Substitutions in a minibinder against a Chitinimonas koreensis DUF192 protein

The starting design was a 90-residue helical minibinder, modelled against the DUF192 domain-containing protein of Chitinimonas koreensis, possibly a single domain of it. All structures and outcomes here were computed by structure prediction and may not match real binding.

Target sequence: MSTATTAAAAAAGFGLPRATLALPAGPLELHLAHRLLPRLRGLLGRRPLRRGEGLSLAPCNSVHTFGMRYPIDVLFLDRADRIVAIRPALPPWRLALCGSAWRVVELPAGDAARLGLERGQQLPPVTETP

Starting design: DEKLEELFKKALELYKKPRENEEYDEEENDEFSDLFIELVKEALESGKAEEVAKAFIDKAVANEKNEEAREQAKEALQDAFDAMADIVRQ

Predicted structure:
Amino acid sequence: MSTATTAAAAAAGFGLPRATLALPAGPLELHLAHRLLPRLRGLLGRRPLRRGEGLSLAPCNSVHTFGMRYPIDVLFLDRADRIVAIRPALPPWRLALCGSAWRVVELPAGDAARLGLERGQQLPPVTETP
Amino acid sequence: DEKLEELFKKALELYKKPRENEEYDEEENDEFSDLFIELVKEALESGKAEEVAKAFIDKAVANEKNEEAREQAKEALQDAFDAMADIVRQ
Repeated sequence: MSTATTAAAAAAGFGLPRATLALPAGPLELHLAHRLLPRLRGLLGRRPLRRGEGLSLAPCNSVHTFGMRYPIDVLFLDRADRIVAIRPALPPWRLALCGSAWRVVELPAGDAARLGLERGQQLPPVTETP
Repeated sequence: DEKLEELFKKALELYKKPRENEEYDEEENDEFSDLFIELVKEALESGKAEEVAKAFIDKAVANEKNEEAREQAKEALQDAFDAMADIVRQ
């Protein structure tokens, strides 16, 4: 088990800008799907997210899992990056809509709980890491 | 046609349902997911998928005054229609 699963290594292979959030429970590395085509693609045709890795869709207040084969955790954030709702383990073949959200973050199923993420929590601003 | 109109009305009504605090409601979203899937299937079977998608989206965002939010809702709904339609066609 000498291969490191770091935030930087987890981010490799998506071809998107990144942001690293320093959370109390550990880092969360986000791929930033902020342009139209990456937002539409989402996770489809990509490898599954790893623990401590997420996909940020912004501006966005909804996601679907049509065509997926595994569940994901979904965070809904407002413009200030406060968590307004969490759908844990959203199964395939669903839509998840949250009208007050401006950003959606997709995580591996179970990772929201592992990171101690809760509704109402203020996250660090999701801004591209240089 | 009558089934398509009923699905359209029900899905649109649930999409637009006013919510205090605009919180995510898991049960309502799952109900919408079921209606949305059936709507797309029926629209494709009737040969009206493009027309239904445009009409649904236009009505879904009709009351949204924030231009950025309206554009994003349109994009999200169009993506969902396209994704489901692609799958149904397979």

Binder helix 2 lay along the target's R94–L97 stretch, with acidic side chains facing target R87 and R94. Helix 4 ran from target P59 and R39 past H64 to F66 and W93, while helix 1 and the following loop added nonpolar contacts around target L97. Each mutant was made from, and compared with, the best design so far, the incumbent. All substitutions were in the binder.

1. N29D was predicted to bind better and became the incumbent. This helix 2 residue kept its hydrogen bond to the backbone of target L97, while its close contact shifted from L97 to A96. A carboxylate may accept that bond more strongly than an amide. Elsewhere, binder E68 gained a hydrogen bond to target W102.

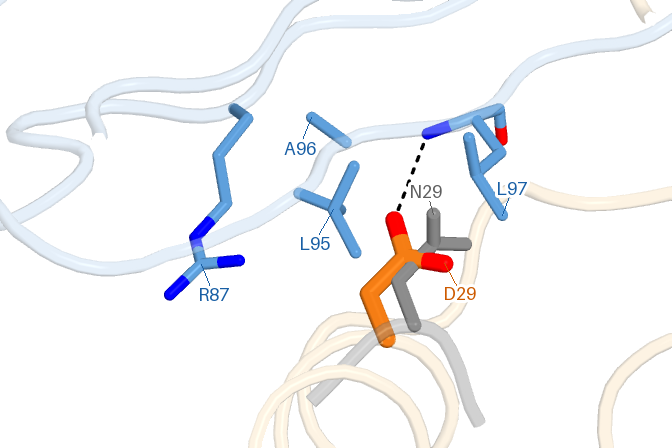
N29D near target R87, L95, A96 and L97, with the old side chain gray, the new one orange and target residues blue. In every panel, a dashed line is a polar contact in that particular model; some don't hold up in repeat predictions, and the text doesn't count them.

2. S33Q+D79L was far less likely to bind, by the model, which could not place it reliably. S33 in helix 2 had hydrogen-bonded to the backbone of target L95, and D79 in helix 4 to target H64. Glutamine is much longer than serine and leucine has no polar group, so either could have been responsible.

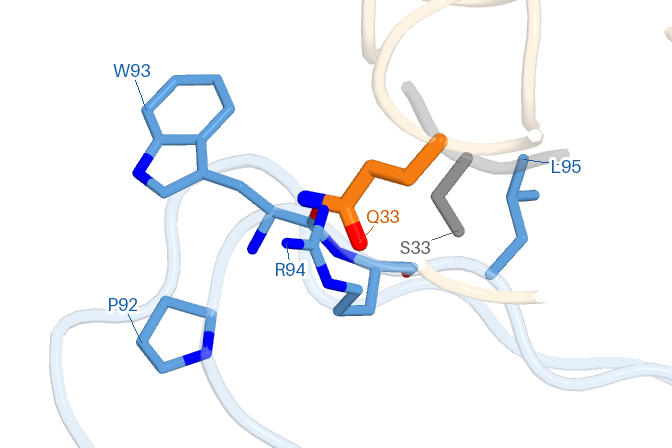
S33Q near target W93, R94 and L95, with the mutant laid onto the earlier design's pose.

3. With E26K+D30S, the modelled interaction became much weaker, and no dependable arrangement emerged. Both helix 2 acids had formed salt bridges with target R87, and D30 also with R94. Reversing one charge and removing the other probably spoiled the match to these arginines.

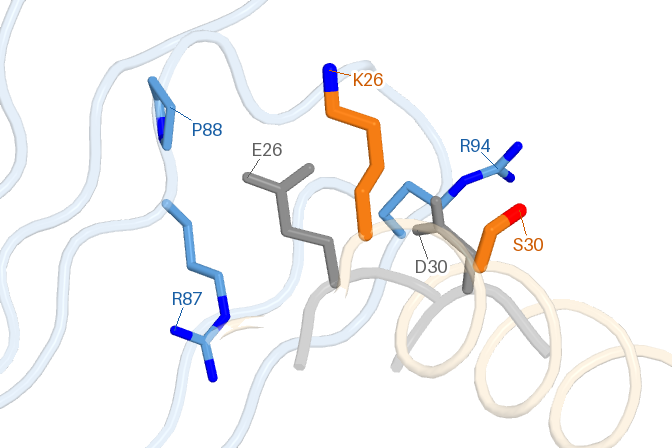
E26K+D30S near target R87, P88 and R94.

4. D30R+S33M was predicted to bind far worse, in an uncertain position. It put a positive charge where D30 had paired with target R87 and R94, and removed the serine hydroxyl beside target L95. Their separate effects were unresolved.

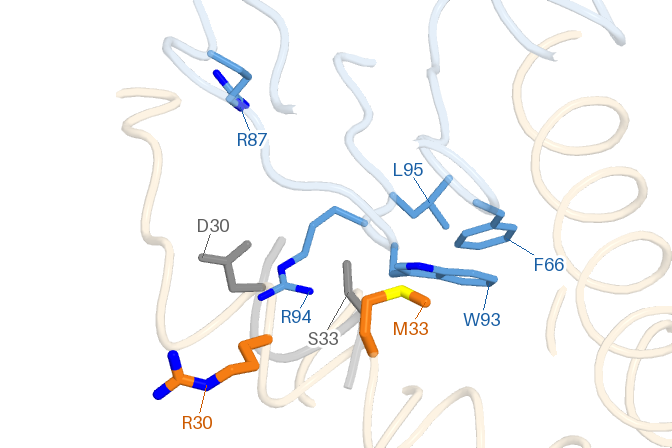
D30R+S33M near target F66, R87, W93, R94 and L95.

5. A80I+M84G greatly weakened the modelled interaction and left the placement in doubt. In helix 4, A80 had rested against target H64, and M84 against F66 and W93. Isoleucine added branched bulk, while glycine removed a nonpolar side chain and tends to destabilize helices.

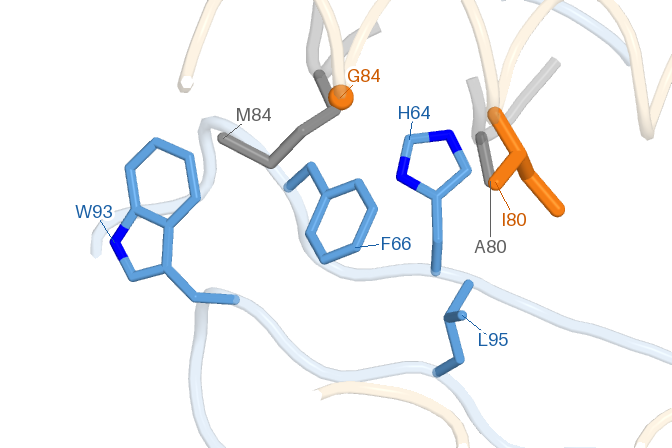
A80I+M84G near target H64, F66, W93 and L95.

6. S33M alone made binding far less likely, by the model, with no trustworthy pose. Serine had sat against target R94 while bonding to the L95 backbone. Together with mutants 2 and 4, this suggested that the site needed a short, polar side chain.

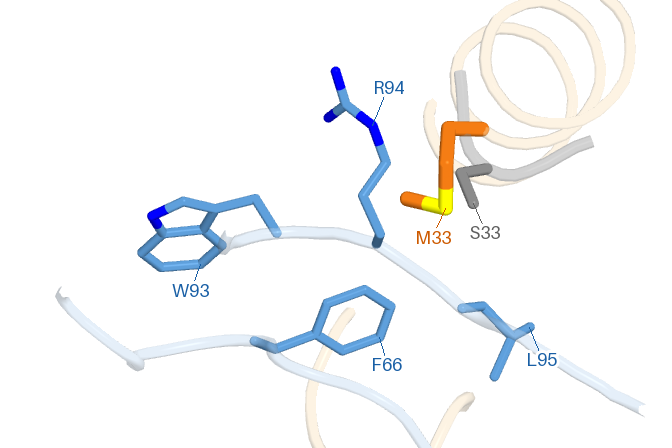
S33M near target F66, W93, R94 and L95.

7. E23A+D30E was predicted to bind much worse. Loop residue E23 had made no lasting contact, and alanine only grazed target R119. E30 kept the salt bridge to target R87 but not R94, and binder E68 lost its bond to target W102. Aspartate's shorter reach may have suited the arginine pair better, although E23A was not tested separately.

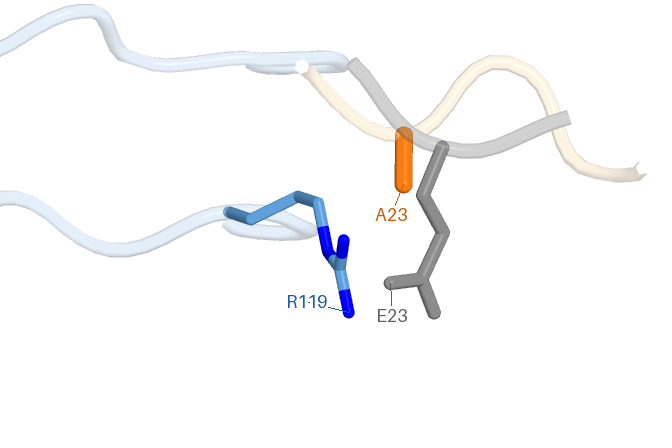
E23A near target R119.

8. For A80L, predicted binding was far weaker, and the model settled on no clear placement. Alanine had fitted against target H64. Like isoleucine in mutant 5, a branched, purely nonpolar side chain may have fitted poorly against this partly polar surface.

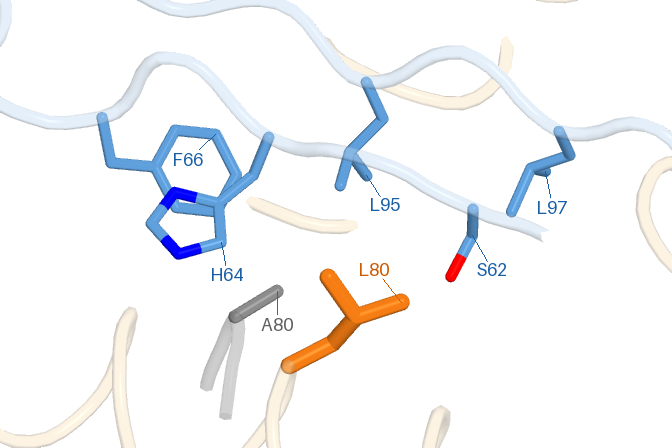
A80L near target S62, H64, F66, L95 and L97.

9. R19F+M84V strengthened the modelled interaction and became the incumbent. In helix 1, R19 had lacked a consistent partner, whereas phenylalanine lay against target N61, L97 and G99. V84 kept target F66 but gave up W93, which binder I37 now touched. Binder E68 lost its links to target R79 and W102. The added nonpolar contact may have outweighed these losses, but neither substitution was isolated.

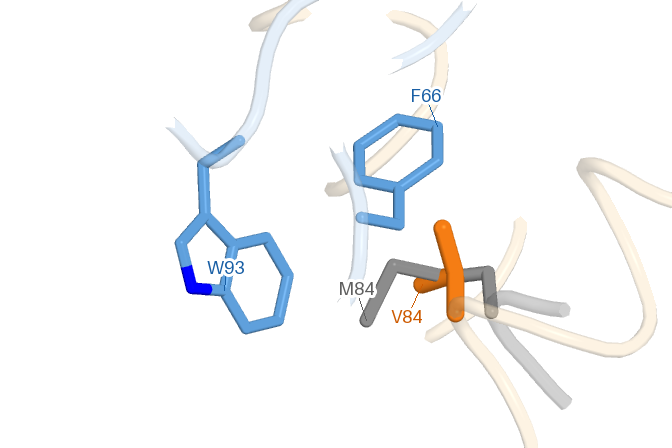
M84V near target F66 and W93.

10. P18H+I87L was predicted to bind better and was carried forward. In helix 1, histidine stayed against target L97 and hydrogen-bonded to its backbone, in place of proline's backbone bond with target G99. In helix 4, leucine contacted target F66 and W93, as isoleucine had. Binder E68 regained its links, and the backbone of binder A69 bonded to target N61. The gain could not be assigned to either substitution.

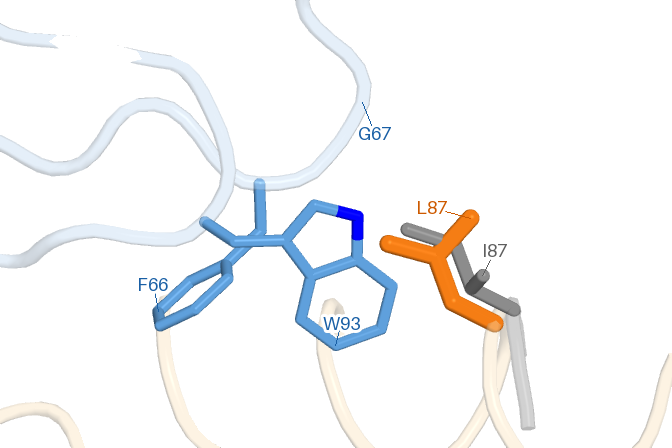
I87L near target F66, G67 and W93.

11. A76N was less likely to bind, by the model. This helix 4 position stayed against target S62 and gained a hydrogen bond to it. However, binder F19 and A69 lost target N61, and E68 lost target W102, suggesting that the larger side chain displaced other contacts.

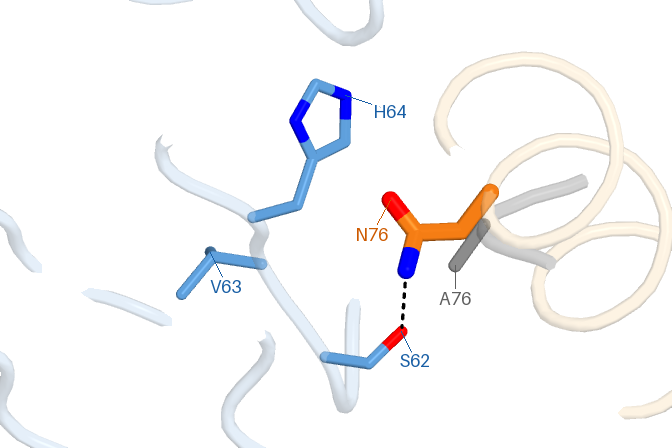
A76N near target S62, V63 and H64.

12. The modelled interaction was much weaker for S33P+F36Q, whose position could not be established. Proline removed the hydroxyl beside target L95 and could have distorted helix 2. Glutamine put a polar amide where F36 had nestled against target F66 and L95.

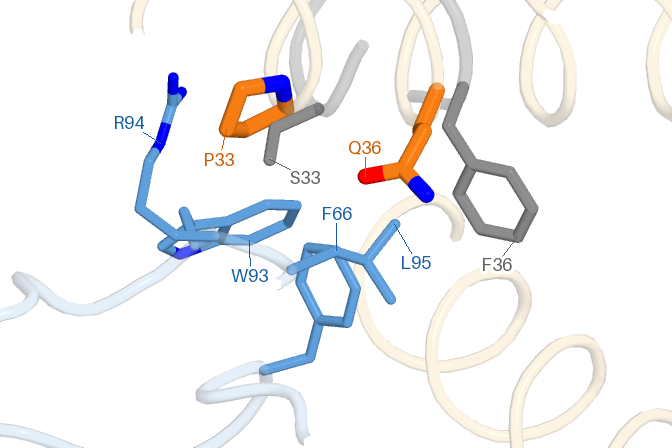
S33P+F36Q near target F66, W93, R94 and L95, with the mutant laid onto the earlier design's pose.

13. Y24M+D30W was predicted to bind worse. Loop residue Y24 had covered target F76, A85, R87 and L97, whereas methionine only brushed R87. W30 leaned on target R94 without aspartate's salt bridges, and binder E26 and H18 lost their bonds to target R87 and L97. The decline was milder than in mutant 7, though from a different incumbent, so the missing R94 bridge may not fully explain that earlier result.

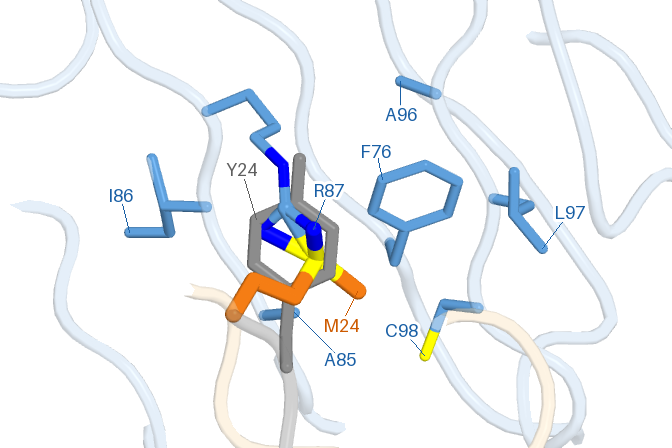
Y24M near target F76, A85, R87 and L97.

14. With A69E+L87Q, both in helix 4, the modelled interaction weakened. Position 69 lost its backbone bond to target N61, and glutamate found no stable partner. Q87 touched target G67 and W93 but left F66, an aromatic neighbor that probably suited leucine better.

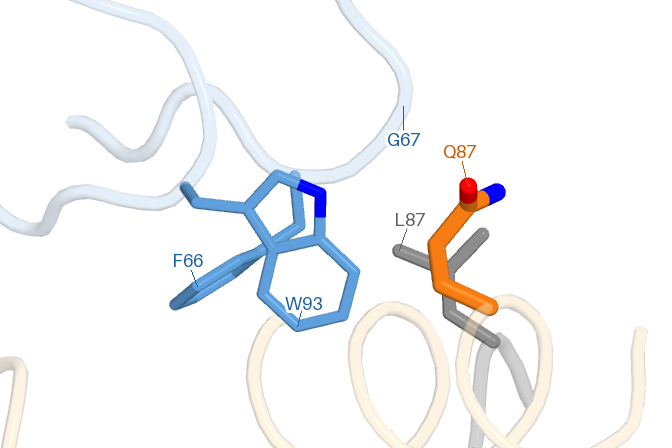
L87Q near target F66, G67 and W93.

15. D29E+A80Y was less likely to bind, by the model. E29 retained its contacts and added a salt bridge to target R87. Y80 hydrogen-bonded to target S62 and V63 but no longer touched F66, while binder H18 lost its bond to target L97 and A76 left target S62. Those new bonds may explain why tyrosine, unlike leucine, still allowed a defined pose, but the added contacts brought no net benefit.

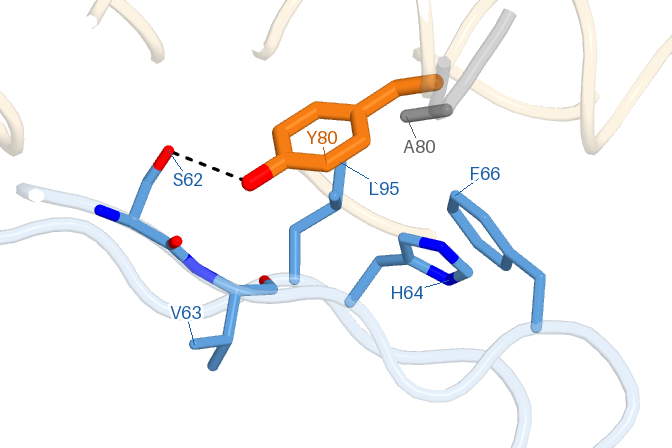
A80Y near target S62, V63, H64, F66 and L95.

16. Y24W+E75D was predicted to bind worse. Of tyrosine's partners, tryptophan kept only target R87, and binder E26 lost its salt bridge there, as in mutant 13. In helix 4, D75 only skimmed target L36 and L40, apparently too short for glutamate's salt bridge to target R39.

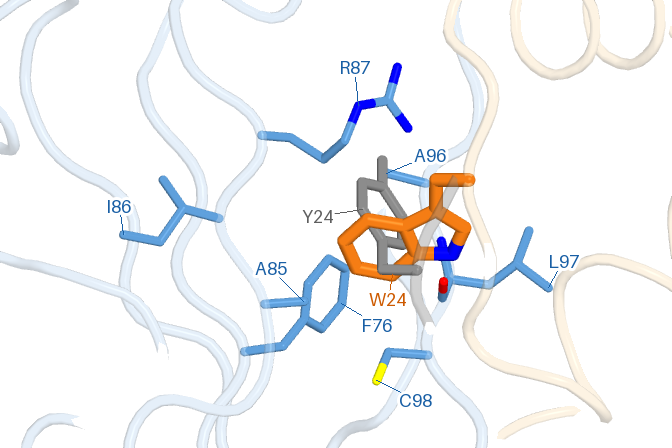
Y24W near target F76, A85, R87 and L97.

17. E68Q left predicted binding essentially unchanged, and the incumbent was retained. This helix 4 residue still touched target P59 but lost its salt bridge to R79 and hydrogen bond to W102. Those links, which came and went in other mutants, evidently contributed little.

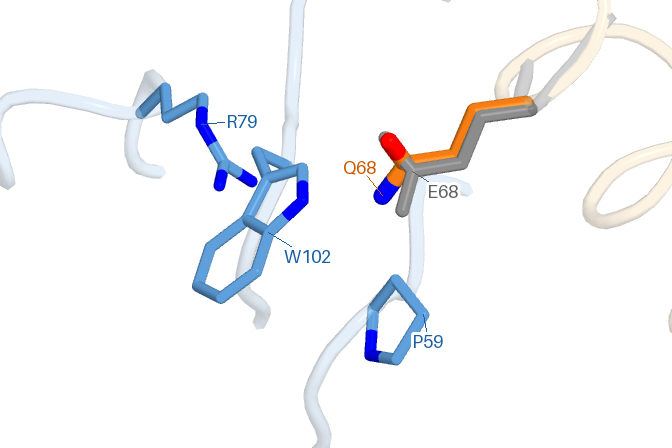
E68Q near target P59, R79 and W102.

The best design overall was mutant 10, carrying P18H+R19F+N29D+M84V+I87L. It had a confidently modelled interface and was predicted to bind far better than the start.

Final design: DEKLEELFKKALELYKKHFENEEYDEEEDDEFSDLFIELVKEALESGKAEEVAKAFIDKAVANEKNEEAREQAKEALQDAFDAVADLVRQ

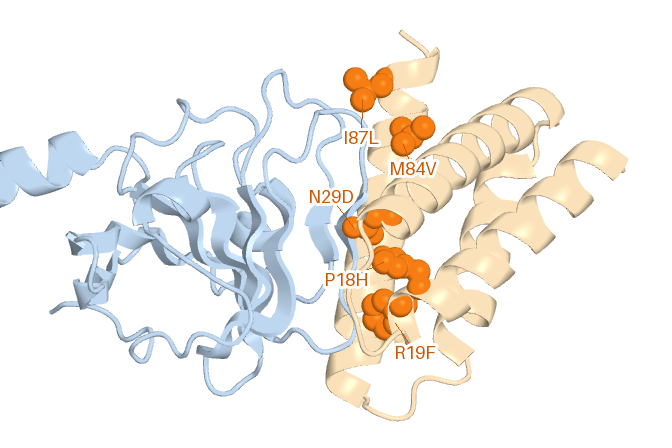
The whole final complex, with the target pale blue, the binder pale orange and side chains that differ from the start as orange spheres.

For this target, the predictions favored short polar side chains along the exposed backbone of its L95–L97 strand, namely binder S33 and D29, with acids at binder positions 26 and 30 facing target R87 and R94. They favored nonpolar cover for target F66 and W93, supplied by binder F36, I37, V84 and L87, and small alanines at binder positions 76 and 80, facing target S62 and H64. Binder H18, F19, Y24, E75 and D79 completed the preferred interface, although their support came only from paired substitutions, and the charge on binder E68 was dispensable.

The predictions argued most clearly against methionine at binder position 33, leucine at 80 and asparagine at 76. Paired substitutions also cautioned against positive charge near the target's arginine pair, replacing binder Y24, and polar side chains at binder positions 36 and 87.